The starting design is a 124-residue nanobody against a rhodanese-like domain-containing protein from Dehalococcoidia. Every structure and binding effect here is computed, not measured.

Target sequence: MDNYDIPKITSKELKEALDAGKEFVIIDNRPPAQYREEHIPGAINIHLNTTGDPFERQLTFMSLPADKPVVVYCDCSDESGSLQMASEIRNYRYEIKDVSALILGISQWKGLGYPVAQSES

Starting binder: QVQLVESGGGLVQAGGSLKVSCAASGRIDSNWAMAWFRQAPGKEREFVSGIRWSGRATYADSVKGRFTISRDNTKNTVSLQMDSLKPEDTAVYYCAAVFLLTNLKPRPGNFAYWGQGTQVTVSS

Here is the predicted structure of the unmutated complex.
Amino acid sequence: MDNYDIPKITSKELKEALDAGKEFVIIDNRPPAQYREEHIPGAINIHLNTTGDPFERQLTFMSLPADKPVVVYCDCSDESGSLQMASEIRNYRYEIKDVSALILGISQWKGLGYPVAQSES
Amino acid sequence: QVQLVESGGGLVQAGGSLKVSCAASGRIDSNWAMAWFRQAPGKEREFVSGIRWSGRATYADSVKGRFTISRDNTKNTVSLQMDSLKPEDTAVYYCAAVFLLTNLKPRPGNFAYWGQGTQVTVSS
């Protein structure tokens, strides 16, 4: 897999774009328990299961809207998980023009003091 | 190259059951999963259930325990048995054939074939 062409954006860039009214599909690729505990507001959860068959997430990618940019984040320090999923999305949904990874994932977002949401329901 | 035709949709009362089926024309081999998606008015299309050639199935959390997917590889059919139906299950249900990437090389192409959909309406 070639992850070198996936652009990265910062939490500040994402927050500024969201505040300006730009819509994103924001994907949290962490395990569901971590997503339910806290996530970037508006994010959906598509778990990157590194030990399993990618079958379920491949099918889920086919439901993503084609007309919005996609940002994937994890909690990893090198974006490796978010880069992998962003590349998978580009392979399945190449018509989605902007697919990117969030630098330092949810850690940078929280470190800048930006709000998080919960999905305990 | 692959055409999908859904059948079996209709009106059913809450708590009831309904089975939708999909027949595929053309060659479907072990590289293709069969799947059901649904779209309610004003909402994005969402994944419901999928099944590999081997019979391994997966389900969206919202339907686990209520829906059962099955496939017949000799007839190129996939079915979705829907039990304990709720009004929120009301949607157009789409059959899809989805190509599973087994290597990581990027490639352009059409990775899904879609049926035209069948309406399922669950009355309260």
């Amino acid at each position: 897999m070639d992850n070198y062409d996936i652009p990265k954006i910062t939490s500040k860039e994402l927050k500024e774009a969201l505040d300006a009214g730009k819509e994103f599909v924001i994907i949290d690729n962490r395990p569901p328990a971590q997503y339910r505990e806290e996530h970037i507001p508006g994010a959906i959860n598509i778990h990157l299961n590194t030990t399993g068959d990618p079958f379920e997430r491949q099918l889920t990618f086919m439901s993503l809207p084609a007309d919005k940019p996609v940002v994937v984040y994890c909690d990893c320090s090198d974006e490796s998980g978010s880069l992998q999923m962003a590349s998978e999305i580009r392979n399945y949904r190449y018509e989605i023009k902007d697919v990117s990874a969030l630098i330092l994932g949810i850690s940078q977002w929280k470190g800048l003091g930006y709000p998080v949401a919960q999905s305990e329901s | 190259q692959v055409q999908l035709v859904e059948s079996g949709g209709g009106l059913v009362q809450a708590g009831g059951s309904l089975k939708v089926s999909c027949a595929a024309s053309g060659r479907i081999d072990s590289n293709w999963a069969m799947a059901w998606f649904r779209q309610a008015p004003g909402k994005e299309r969402e994944f419901v259930s999928g099944i590999r050639w081997s019979g391994r199935a997966t389900y969206a959390d919202s339907v686990k325990g209520r829906f059962t997917i099955s496939r017949d590889n000799t007839k190129n059919t996939v079915s979705l048995q829907m039990d304990s139906l709720k009004p929120e299950d009301t949607a157009v249900y789409y059959c899809a054939a989805v190509f599973l990437l087994t290597n990581l090389k990027p490639r352009p192409g059409n990775f899904a074939y879609w049926g035209q959909g069948t309406q399922v309406t669950v009355s309260s």

Numbering is sequential along each chain, not by an antibody scheme. Residues belong to the binder unless marked as the target's.

The nanobody sits on a mostly helical surface. A33, A35, V98, L100 and the framework's F37 and F47 cover a hydrophobic patch formed by target F55, L59 and M62. In CDR2, R52 and R56 form salt bridges with target D53, while the CDR3 backbone hydrogen-bonds to target Q58 and Y92.

## Trial 1

Problem: If CDR2 carried G50P, would predicted binding get stronger?

Solution: No, it would weaken greatly. G50 only grazes target F55 and L59, and with proline the binder cannot be placed reliably. The ring may crowd the interface or strain the backbone.

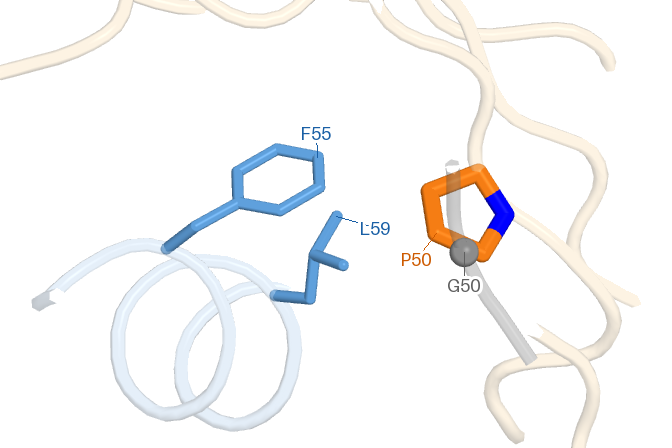
G50P beside target F55 and L59, with the old residue gray, the new one orange and the target blue. In every panel, a dashed line is a polar contact in that particular model; only those that persist from model to model count as bonds in the text.

## Trial 2

Problem: Categorise R56K with L104I: affinity-enhancing, affinity-reducing or affinity-neutral.

Solution: Affinity-neutral, as predicted, so neither is kept. Lysine preserves CDR2's salt bridge to target D53, suggesting that charge matters more than arginine's extra packing. In CDR3, position 104 loses only a glancing contact with target N91.

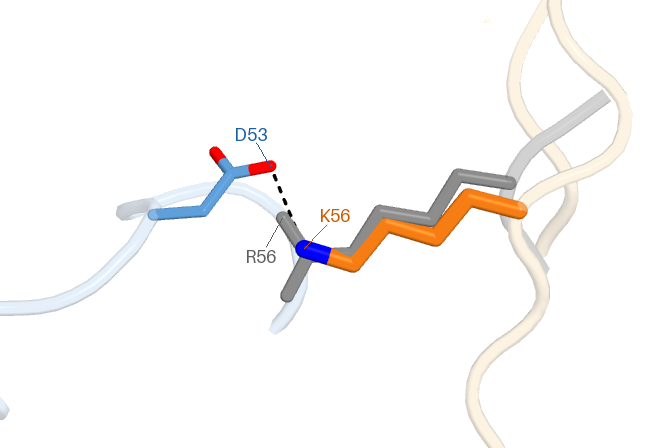
R56K beside target D53.

## Trial 3

Problem: True or false: compared with the current lead, T58V with F111L changes predicted binding very little.

Solution: False; modelled binding improves, and both are carried forward. In CDR2, valine gives up threonine's hydrogen bond to target E56 but still lies against it and target F55. In CDR3, leucine keeps target Y92 and releases target N91, whose backbone gains a hydrogen bond from R107. Either substitution could be responsible.

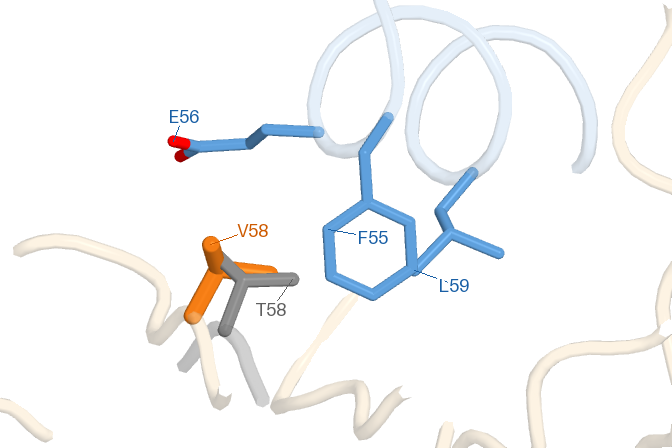
T58V near target F55, E56 and L59.

## Trial 4

Problem: If CDR2 carried R52Y and V58R, would predicted binding get stronger?

Solution: No, it would weaken sharply. Y52 replaces a salt bridge to target D53 with a hydrogen bond, and R58 trades valine's packing for salt bridges to target D53 and E56. The binder shifts, taking A35 and V98 off target L59. The new charge pairs apparently cannot repay that disturbance.

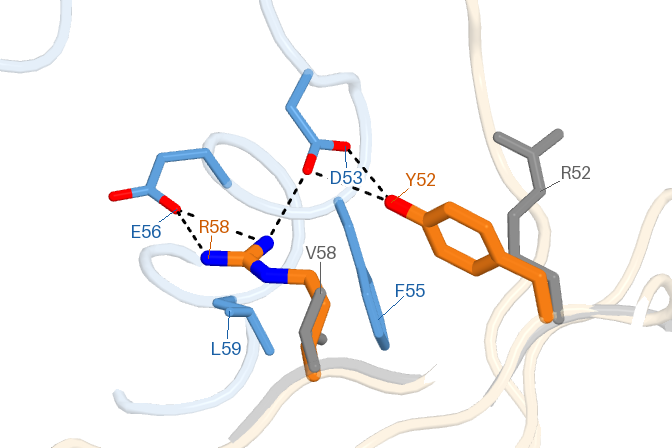
V58R and R52Y near target D53, F55, E56 and L59, with the old binder overlaid on the new pose.

## Trial 5

Problem: Is R107K, in CDR3, affinity-enhancing, affinity-reducing or affinity-neutral?

Solution: The prediction is affinity-neutral, and R107 stays. Lysine merely brushes target N91, so arginine's hydrogen bond to that backbone seems to add little.

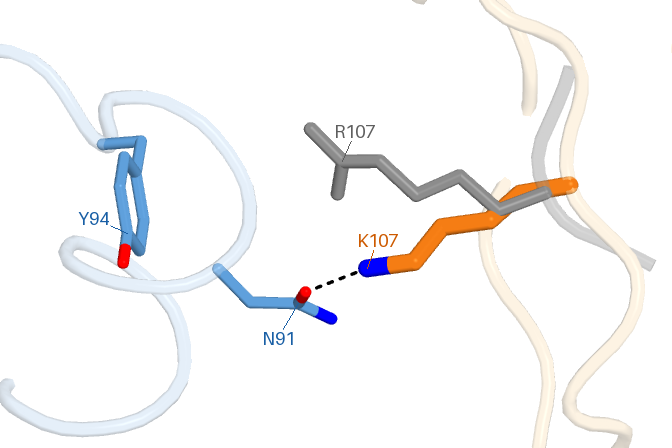
R107K near target N91 and Y94.

## Trial 6

Problem: True or false: L101I, in CDR3, changes predicted binding very little.

Solution: True, and the current lead stands. Packing against target N91 goes, as does R107's hydrogen bond. Isoleucine still contacts target Y92 and keeps the backbone hydrogen bonds to target Q58 and Y92, which may be enough.

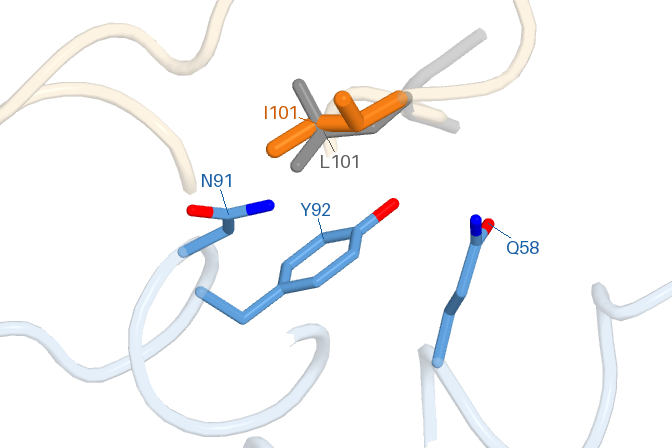
L101I among target Q58, N91 and Y92.

## Trial 7

Problem: If the binder carried V58N, would predicted binding get stronger?

Solution: No, it would weaken instead. Like valine, asparagine rests against target F55 and E56, and it restores a hydrogen bond to the latter. Stripping water from an amide beside an aromatic ring may cost more than that bond returns.

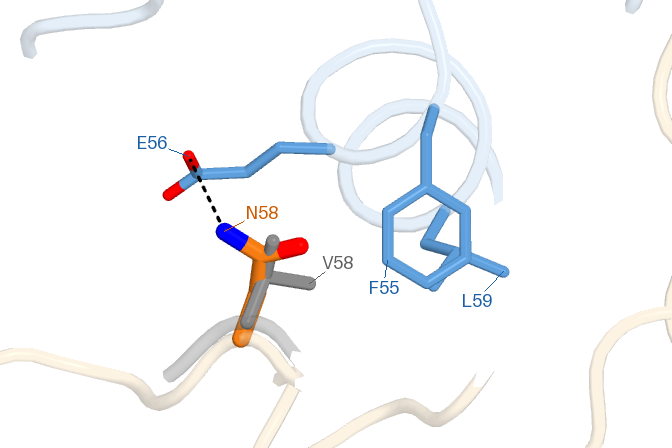
V58N near target F55, E56 and L59.

## Trial 8

Problem: Categorise G50D with L111N: affinity-enhancing, affinity-reducing or affinity-neutral.

Solution: Strongly affinity-reducing in the prediction. No dependable pose emerges, so the new contacts are unknown. Aspartate would put a charge beside hydrophobic target F55 and L59, and asparagine a polar group against target Y92. This trial alone cannot divide the blame.

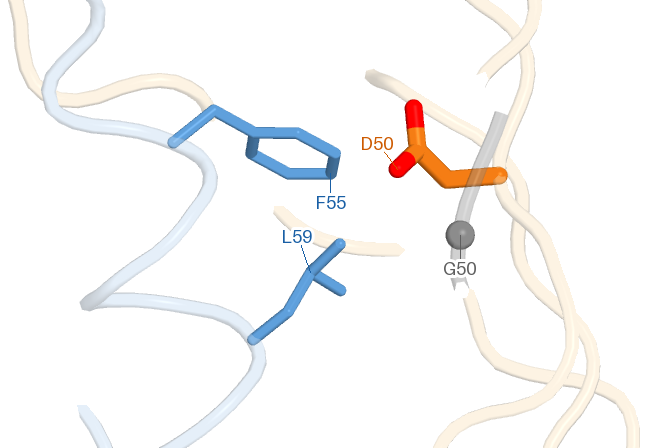
G50D beside target F55 and L59.

## Trial 9

Problem: True or false: R56K with L111N changes predicted binding very little.

Solution: True, so neither is adopted. K56 still pairs with target D53, and N111 still meets target Y92. R107's hydrogen bond disappears, while L104 gains target P54, Q58 and E88. Tolerance of L111N here points to G50D as the previous trial's likely culprit.

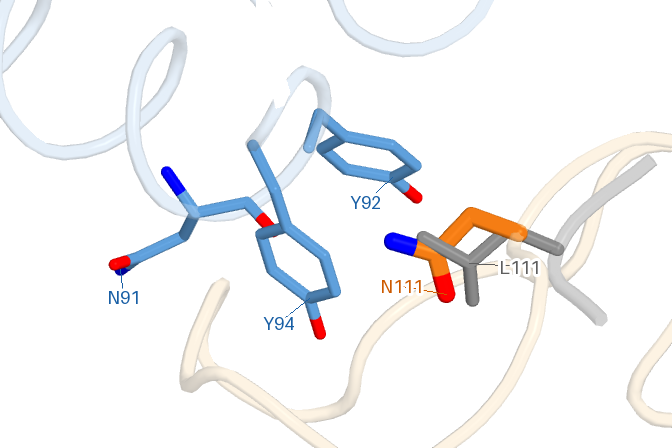
L111N near target N91, Y92 and Y94.

## Trial 10

Problem: If CDR1 carried A35L, would predicted binding get stronger?

Solution: No, it would become far weaker. Alanine's methyl group already touches target L59, and leucine yields no trustworthy pose. There is probably no room for more bulk, however hydrophobic.

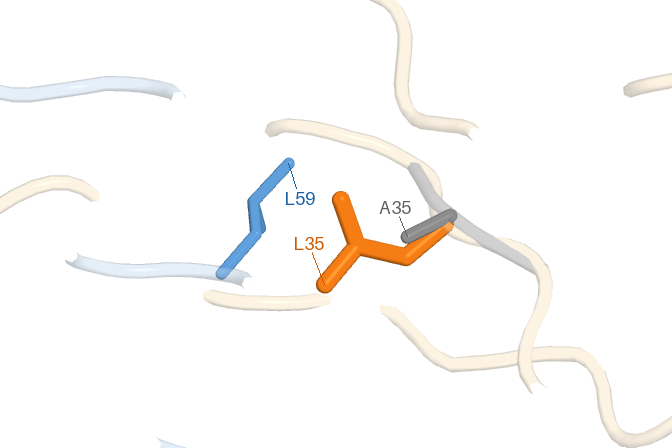
A35L beside target L59, with the variant overlaid on the earlier pose.

## Trial 11

Problem: Is G50V with I51L, in CDR2, affinity-enhancing, affinity-reducing or affinity-neutral?

Solution: It is predicted to be strongly affinity-reducing. Valine presses against target F55 and L59, which glycine only skims, and position 51 loses its faint touch on target F55. The binder moves, separating A35 and F37 from target L59. Together with the other substitutions at 50, this suggests that a side chain there acts as a wedge.

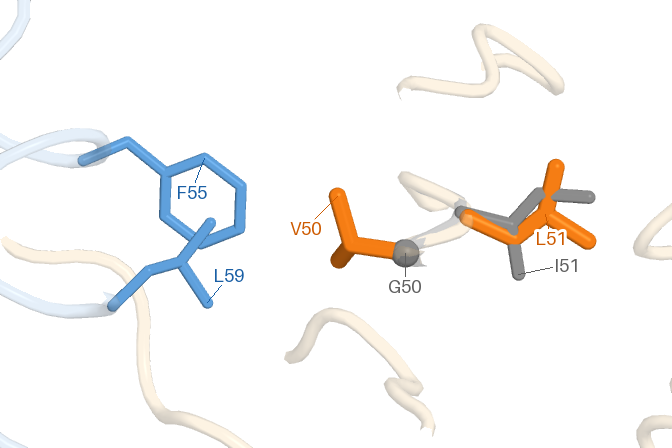
G50V and I51L near target F55 and L59, with the old binder overlaid on the new pose.

## Trial 12

Problem: True or false: R52K with T102K changes predicted binding very little.

Solution: False; computed binding improves, and both join the current lead. K52 keeps arginine's contacts with target D53 and F55, while position 102, in CDR3, has no lasting contact before or after. These contacts do not explain the gain. Small adjustments elsewhere may contribute: F47 reaches target E56, and L104's backbone bonds to target N91 as R107 lets go.

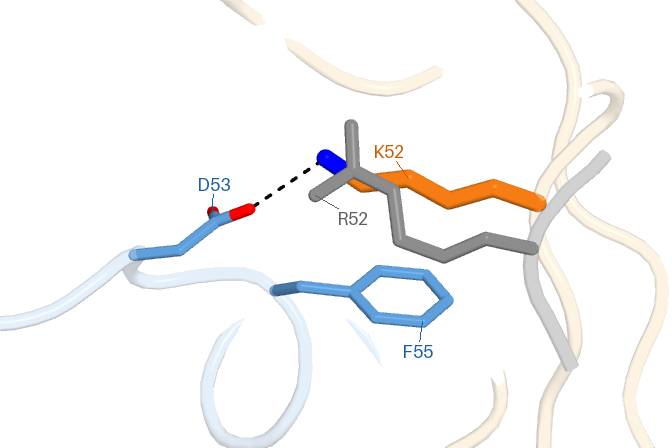
R52K beside target D53 and F55.

## Trial 13

Problem: If CDR3 carried P108K, would predicted binding get stronger?

Solution: No, it would stay about the same, and P108 remains. Neither residue steadily engages the target, and F47's lost contact with target T60 appears to cost little.

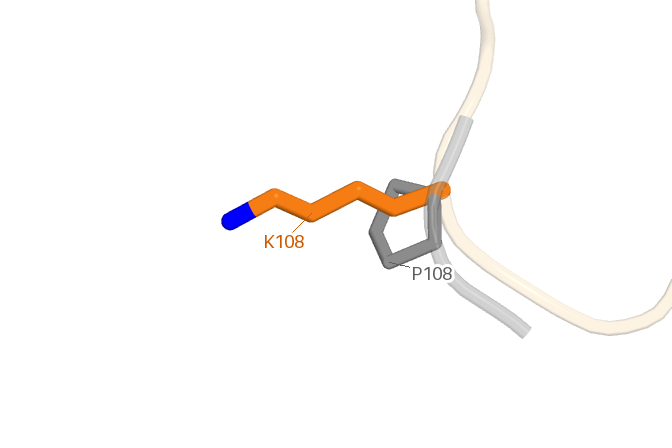
P108K, with no target residue near enough to draw.

## Trial 14

Problem: Categorise L101T: affinity-enhancing, affinity-reducing or affinity-neutral.

Solution: Affinity-enhancing by prediction, and it is carried forward. Threonine retains the backbone hydrogen bond to target Q58 and packing against target Y92, but loses the bond to that tyrosine and contact with target N91. Some contacts elsewhere lapse, yet L104 settles against target F61 and Y92, and D61 forms a salt bridge with target R36. The smaller side chain may let CDR3 repack in a way that leucine and isoleucine do not.

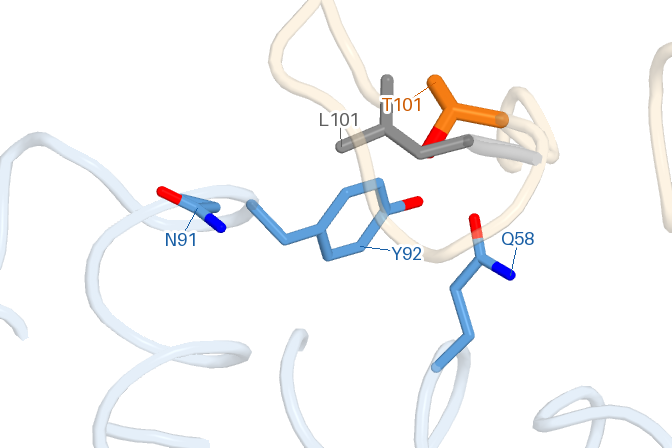
L101T among target Q58, N91 and Y92.

## Trial 15

Problem: True or false: K52I with T101K changes predicted binding very little.

Solution: False; modelled binding deteriorates greatly. I52 keeps target F55 but cannot form the salt bridge to target D53. K101 preserves threonine's contacts, yet L104 leaves target F61 and Y92. Both lost charge pairing and a disturbed loop could contribute.

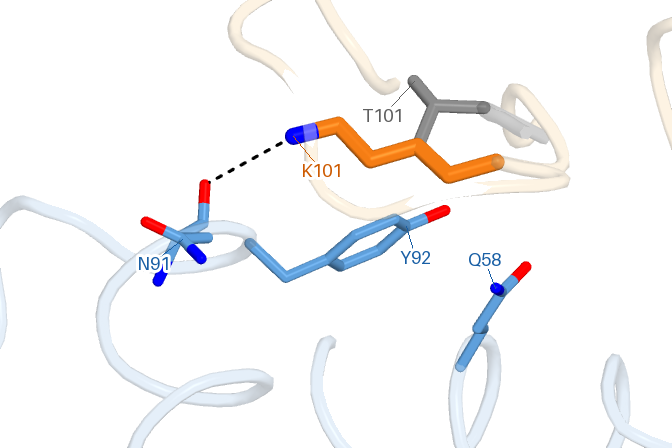
T101K among target Q58, N91 and Y92.

## Trial 16

Problem: If the binder carried A35W and K52I, would predicted binding get stronger?

Solution: No, it would weaken severely, and no reliable pose is found. Tryptophan probably overfills alanine's space against target L59, while isoleucine removes a charge facing target D53. Their effects cannot be separated here.

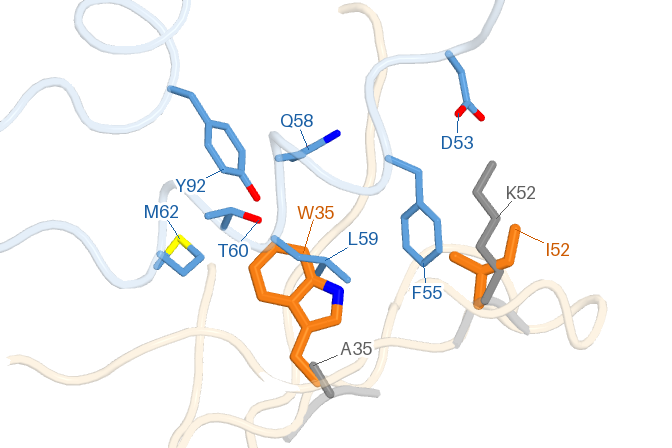
A35W and K52I near target D53, F55, L59 and M62, with the variant overlaid on the earlier pose.

## What this target wants

The best design comes from trial 14. It carries R52K, T58V, L101T, T102K and F111L, and is predicted to bind far better than the start.

Final binder: QVQLVESGGGLVQAGGSLKVSCAASGRIDSNWAMAWFRQAPGKEREFVSGIKWSGRAVYADSVKGRFTISRDNTKNTVSLQMDSLKPEDTAVYYCAAVFLTKNLKPRPGNLAYWGQGTQVTVSS

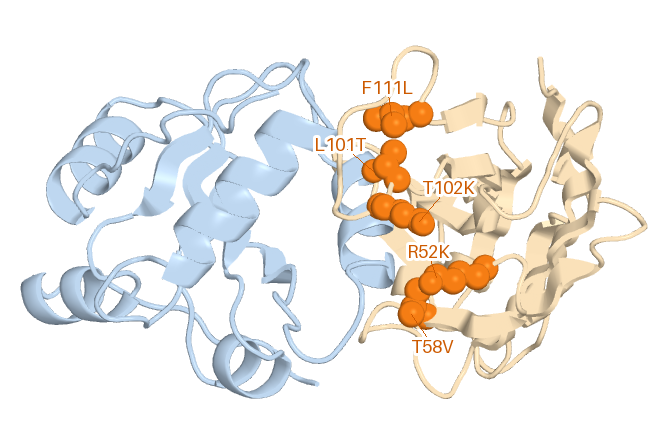
The final complex, with the target pale blue, the binder pale orange and the substituted side chains as orange spheres.

The predictions favor a close hydrophobic fit over target F55, L59 and M62, supplied by A33, A35, F37, F47, V98 and L100. They favor keeping A35 and G50 small, since every variant that enlarges either fares far worse.

Beside that patch, they favor positive side chains at 52 and 56 facing target D53, although the charge at 52 is only ever removed alongside another substitution. At 58, they prefer compact, nonpolar valine to asparagine.

In CDR3, they favor backbone hydrogen bonds to target Q58 and Y92, a small threonine at 101, and L104 lying against target F61 and Y92. Positions 107, 108 and 111 appear more tolerant. Above all, the predictions argue against adding bulk or new polar contacts at the expense of the fit around target L59.